Biochemist: The target is a bacterial DUF433 domain-containing protein: MTNPLLARITSDPAIFGGKPIIRGQRFAVEHLLGYLSAGMSEAELLEQFPFLEPDDVKAALLYAGKLSGMTRMSGAAVGAASEEAEAPAR

The starting design is a 90-residue minibinder: PPNATKEDYEEAESLYKSIIKDADEALKEADSVEKPSNALLDRMALIAPRIVSLLHMIKQKGIDFPEEKIKELREYHKKLMRTIEEAEAQ

The two are predicted to dock like this:
Amino acid sequence: MTNPLLARITSDPAIFGGKPIIRGQRFAVEHLLGYLSAGMSEAELLEQFPFLEPDDVKAALLYAGKLSGMTRMSGAAVGAASEEAEAPAR
Amino acid sequence: PPNATKEDYEEAESLYKSIIKDADEALKEADSVEKPSNALLDRMALIAPRIVSLLHMIKQKGIDFPEEKIKELREYHKKLMRTIEEAEAQ
Repeated sequence: MTNPLLARITSDPAIFGGKPIIRGQRFAVEHLLGYLSAGMSEAELLEQFPFLEPDDVKAALLYAGKLSGMTRMSGAAVGAASEEAEAPAR
Repeated sequence: PPNATKEDYEEAESLYKSIIKDADEALKEADSVEKPSNALLDRMALIAPRIVSLLHMIKQKGIDFPEEKIKELREYHKKLMRTIEEAEAQ
């Protein structure tokens, strides 16, 4: 089942070249995650961006979690039969 | 530990000057047209994160930054967000 929070992650070619954004706003998921990684609290984020909602923070984290789970093996030998993962190692 | 150095203060001052310059230019450009381009709106939307990040850095590192400059950063942030929202409502 698709988590309904993911519907909050949208894209628009006219906004940041189609990067994942929050509910059509000029606010990218990567920007939100960057604030959290720098130690900014959710309360401070919601204050700084009045359009932002608590579920948007959850949606961004869920989205990032799903992306991190989409790993691909780039020709690695051990377990190389696994088709569910393909990502450039670097 | 959060003890601001001279280098921290100098970095905050450099970021402040750059941010204020970029915000002022973008807002003047937006004011000079009936409808800001998507590229201009993207530029404005990317300046807002820089303001929030600088304010967070000042707080986190305990930088004794002039209150008038902090107030100015907050005013620019509000104006950027409001201008983007108004442009997208049209």

Where do they meet?

Structural biologist: All structures and outcomes here are computed rather than measured, so real binding may differ. The binder's helix 2, helped by helix 3, lies across the target's loop residues F16 and R26 and a largely hydrophobic patch around Y35, M40 and F49. Each mutant is compared with the baseline, the best design so far.

Biochemist: Do the binder mutations M81L and E88D together damage binding?

Structural biologist: They don't; predicted binding improves, and both enter the baseline. In helix 3, L81 keeps the target's F49 but gives up F51, while the shorter D88 preserves the salt bridge to target R26. Binder H77 also gains packing against F49. Neither mutation can be credited alone.

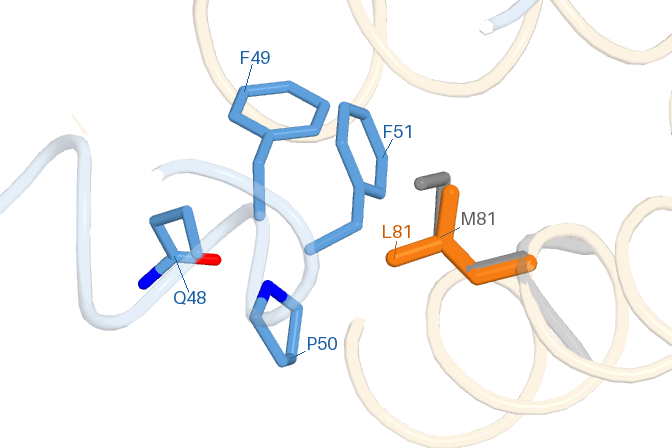
M81L, with the old side chain in gray, the new in orange, and target Q48, F49, P50 and F51 in blue. Each close-up shows one of several predicted models, with close polar atoms joined by dashes; only those that persist from model to model count as bonds in the text.

Biochemist: What does V52S do to the strength of the complex?

Structural biologist: It weakens it greatly in the model. This helix 2 valine sits against the target's Y35, M40, Q48 and F49. Serine hydrogen-bonds to Q48 but loses M40 and F49, probably a poor trade in such nonpolar surroundings.

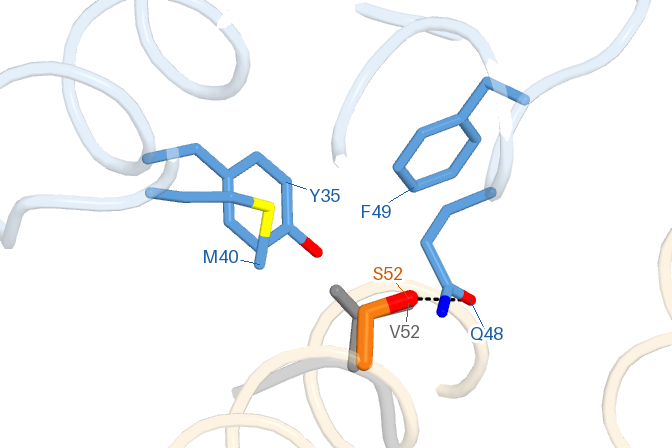
V52S beside target Y35, M40, Q48 and F49.

Biochemist: Do S53I and H77Q make the binder stick better?

Structural biologist: No, predicted binding is worse. I53 rests against target Y35, which serine only grazes, but Q77 loses histidine's hydrogen bonds to target Q48 and its packing with F49. The backbone hydrogen bond from binder P49 to Y35 also goes. Either mutation could be responsible.

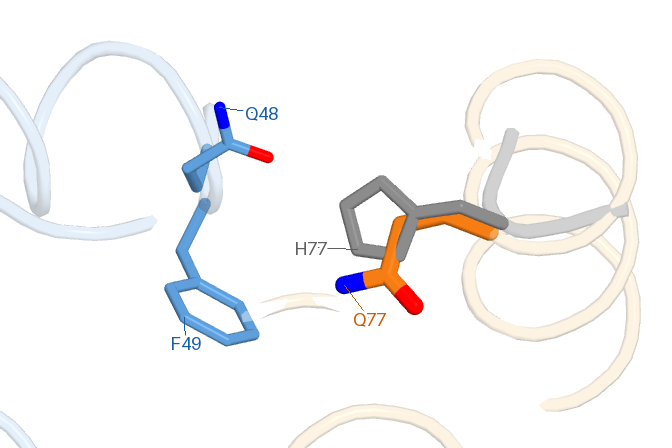
H77Q beside target Q48 and F49.

Biochemist: Does H56I make this a better binder?

Structural biologist: No, it is predicted to be a worse one. In helix 2, histidine contacts target M40 and hydrogen-bonds to the backbone of A38. Isoleucine keeps only M40, apparently giving up that bond without gaining anything in return.

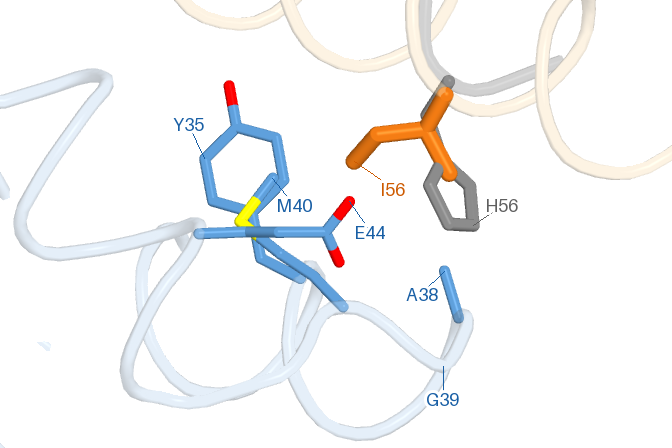
H56I near target A38, G39, M40 and E44.

Biochemist: Would L46R tighten or loosen the grip?

Structural biologist: Loosen it, by prediction. Both side chains reach target F16 from helix 2, but charged arginine may suit that ring less well than leucine. Farther away, binder H77 loses its hold on target F49 and the Q48 backbone.

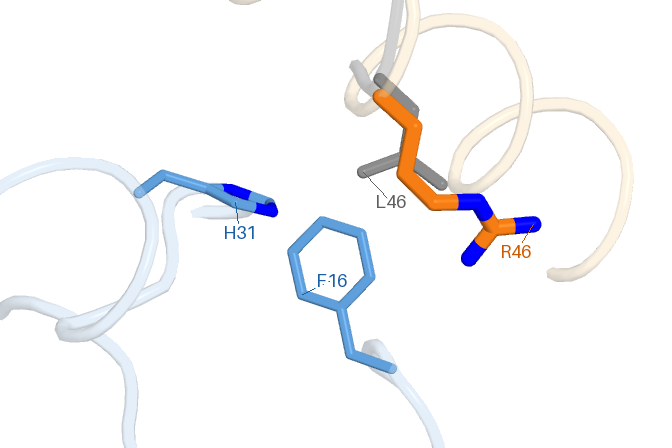
L46R beside target F16 and H31.

Biochemist: What happens to binding when the binder carries D42Y?

Structural biologist: It is expected to deteriorate sharply. This helix 2 aspartate nestles against the target's I15 and F16, hydrogen-bonds to the F16 backbone and forms a salt bridge with R26. Bulky, neutral tyrosine loses those polar links, and the binder shifts. New contacts with target K19, E30 and H31 don't appear to compensate.

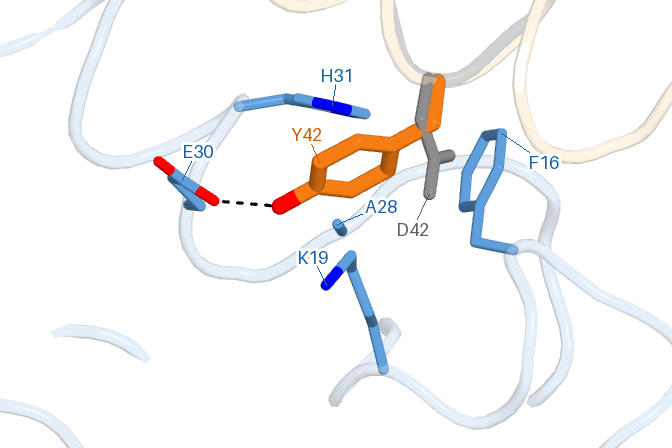
D42Y with target F16, K19, E30 and H31, the old binder laid onto the new pose.

Biochemist: Does A45E damage binding?

Structural biologist: It does; predicted binding suffers badly. Alanine in helix 2 fits against target F16 and R26. The mutant can't be placed reliably on the target, so its contacts are unknown, though there may simply be no room for glutamate.

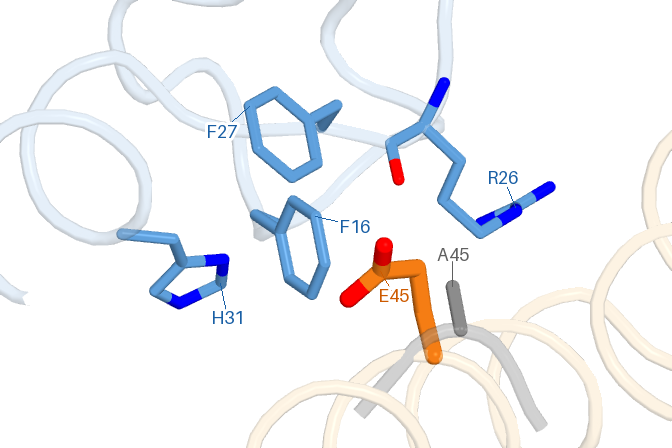
A45E with target F16, R26, F27 and H31.

Biochemist: How does V52N affect the strength of the complex?

Structural biologist: It weakens the modelled complex. Asparagine still touches target Y35, M40 and F49 and hydrogen-bonds to Q48, while binder H77 loses its bond to the Q48 backbone. As with serine, a polar group seems a poor substitute for valine's hydrocarbon.

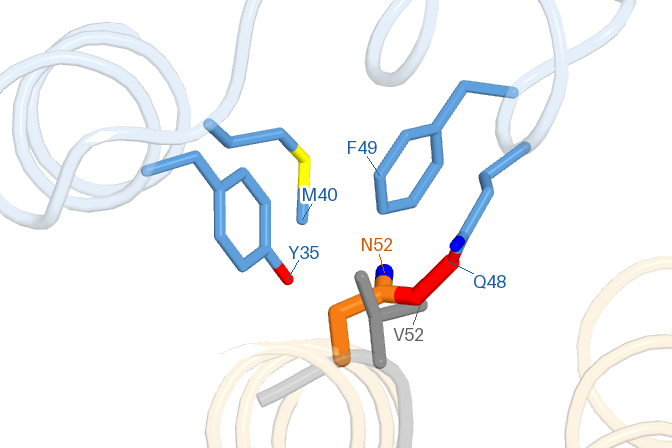
V52N among target Y35, M40, Q48 and F49.

Biochemist: Does the binder stick better with S53A and I84V?

Structural biologist: No, computed binding gets worse. A53, like serine, only brushes target Y35, while V84 in helix 3 makes fuller contact with target R26 than isoleucine does. Binder H77 lets go of target F49 and the Q48 backbone. The local contacts don't explain the decline or single out either mutation.

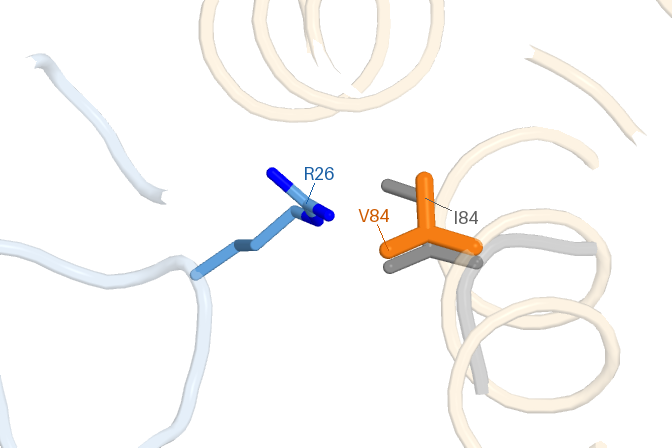
I84V beside target R26.

Biochemist: Does H56F make a better binder?

Structural biologist: Yes, by prediction, and it joins the baseline. Phenylalanine gives up the hydrogen bond to target A38 but spreads across A38, G39, M40 and E44. Its broad ring plausibly repays the lost bond with packing that isoleucine can't supply.

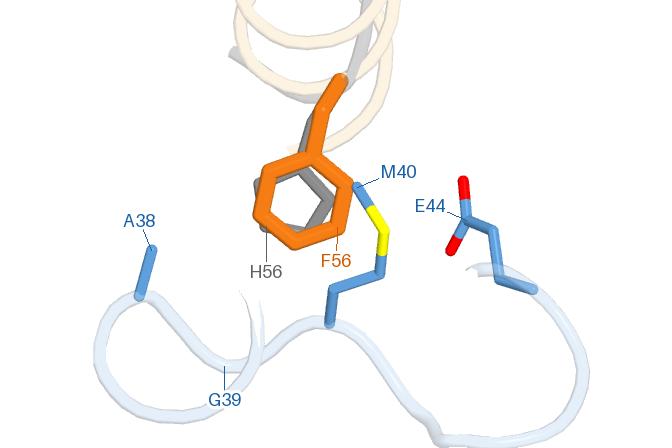
H56F beside target A38, G39, M40 and E44.

Biochemist: Would F56N tighten or loosen the grip?

Structural biologist: Loosen it considerably, in the model. Asparagine only skims target A38 and leaves the rest of phenylalanine's patch uncovered. It is probably too small and polar for that surface, and it doesn't restore histidine's hydrogen bond.

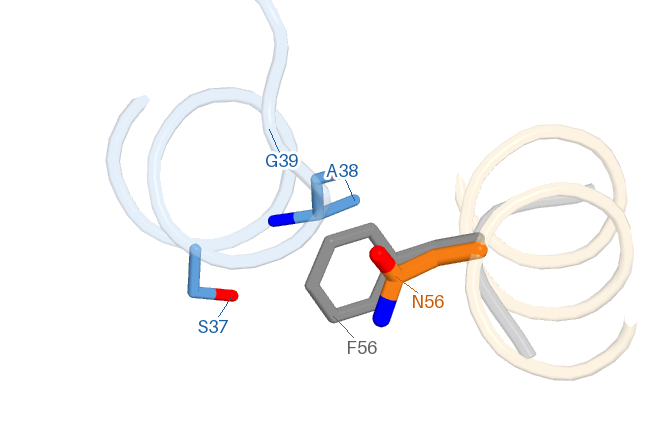
F56N with target S37, A38 and G39, the old binder laid onto the new pose.

Biochemist: What happens to binding with L41W?

Structural biologist: It is expected to deteriorate. Leucine and tryptophan both lean on target R26 from helix 2, and binder N38 gains contact with target A14. The larger ring finds no new partner, but the contacts don't explain the loss.

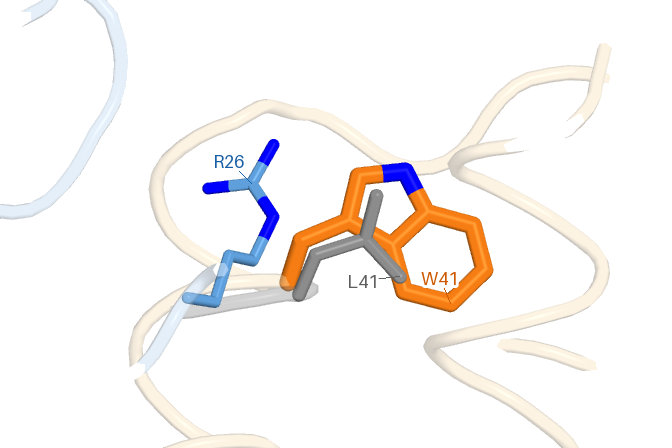
L41W beside target R26.

Biochemist: Does L46F harm binding?

Structural biologist: It does; computed binding suffers. Phenylalanine keeps leucine's contact with target F16 and adds H31, so no missing contact accounts for it. Since arginine also does worse here, leucine's size and shape may simply fit better.

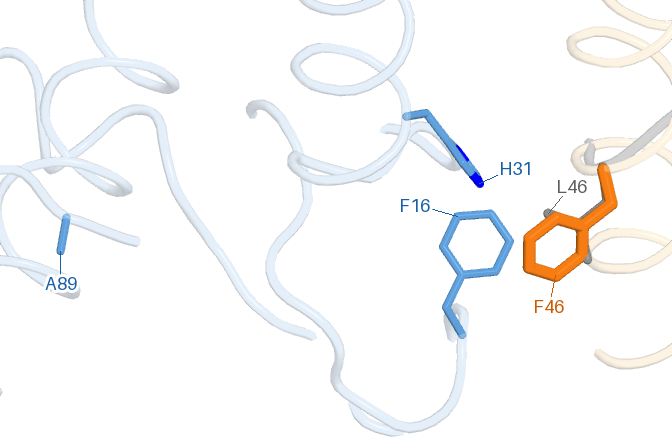
L46F near target F16 and H31.

Biochemist: What does P49I do to the strength of the complex?

Structural biologist: It strengthens the predicted complex greatly and enters the baseline. Proline in helix 2 offers a backbone hydrogen bond to target Y35. Isoleucine keeps it and settles among the target's F27, H31, Y35 and F49. Binder S53 now hydrogen-bonds to Y35, and binder N38 adds contacts with target A14 and R26, although binder A45 loses target F16. Filling the aromatic pocket probably drives the gain, and removing a proline may also steady the helix.

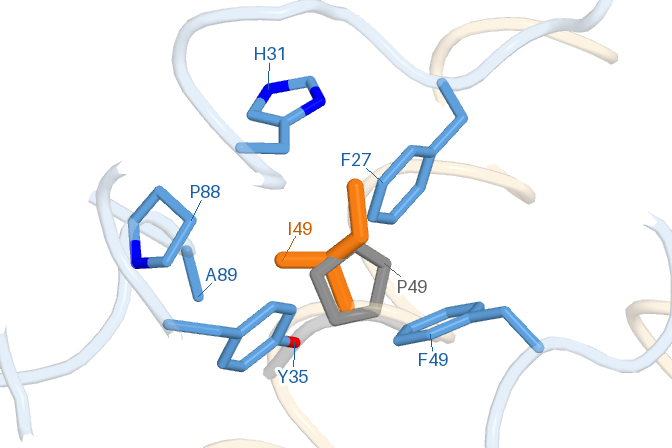
P49I among target F27, H31, Y35 and F49.

Biochemist: Does Q60M make the binder stick better?

Structural biologist: No, predicted binding stays roughly where it is, so the baseline keeps Q60. Glutamine in helix 2 just grazes target A38, and methionine finds no lasting partner, suggesting a peripheral position.

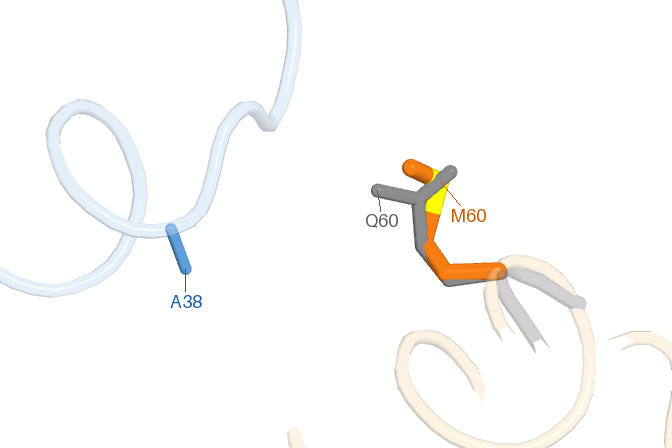
Q60M near target A38.

Biochemist: Do V52L and K59R together make a better binder?

Structural biologist: No, a far worse one in the model. L52 keeps target Y35, Q48 and F49, and R59, also in helix 2, keeps lysine's salt bridge to target E44. But binder I49 loses target F49, binder S53 its bond to Y35, and binder F56 its contact with E44. Larger side chains may prop the helix away, though neither mutation can be blamed alone.

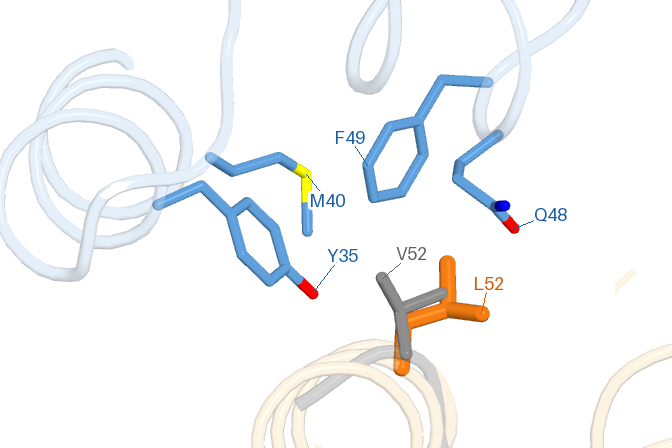
V52L beside target Y35, M40, Q48 and F49.

Biochemist: Would R74K tighten or loosen the grip?

Structural biologist: Likely neither, by prediction, and the baseline keeps R74. Arginine in helix 3 hardly reaches target Q48, and lysine retains the charge without any persistent contact, so little seems to be at stake.

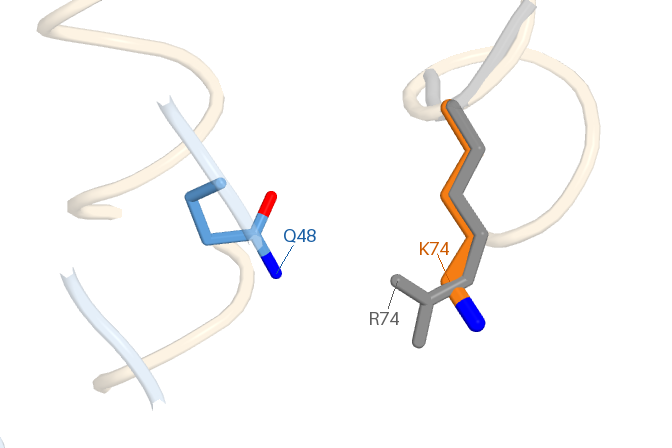
R74K near target Q48.

Biochemist: Which design comes out best overall?

Structural biologist: The one carrying P49I, H56F, M81L and E88D. Its interface is confidently modelled, and it is predicted to bind far better than the start: PPNATKEDYEEAESLYKSIIKDADEALKEADSVEKPSNALLDRMALIAIRIVSLLFMIKQKGIDFPEEKIKELREYHKKLLRTIEEADAQ

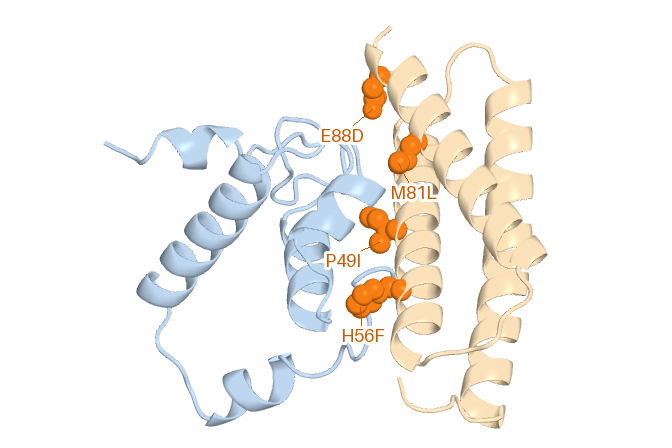
The final complex, with the target pale blue, the binder pale orange and the side chains changed by P49I, H56F, M81L and E88D as orange spheres.

Biochemist: So what does this target want from a binder?

Structural biologist: The predictions favor closely fitted hydrophobic side chains along helix 2: isoleucine at 49 in the target's aromatic pocket, valine at 52 against target Y35 and F49, and phenylalanine at 56 over target A38, G39 and M40. They also favor keeping alanine at 45 and leucines at 41 and 46, beside target R26 and F16.

Polar contacts frame that core. Binder D42 engages the target's F16 backbone and R26, which binder N38 and D88 also hold. Binder S53, K59 and H77 pair with target Y35, E44 and Q48 respectively, though of these polar positions only 42 is tested alone.

The predictions disfavor polar residues at 52, asparagine or isoleucine at 56, glutamate at 45, and the bulkier replacements tried at 41, 42 and 46. An added contact isn't enough by itself: it seems to help when the side chain suits the surface and leaves its neighbors' interactions largely intact.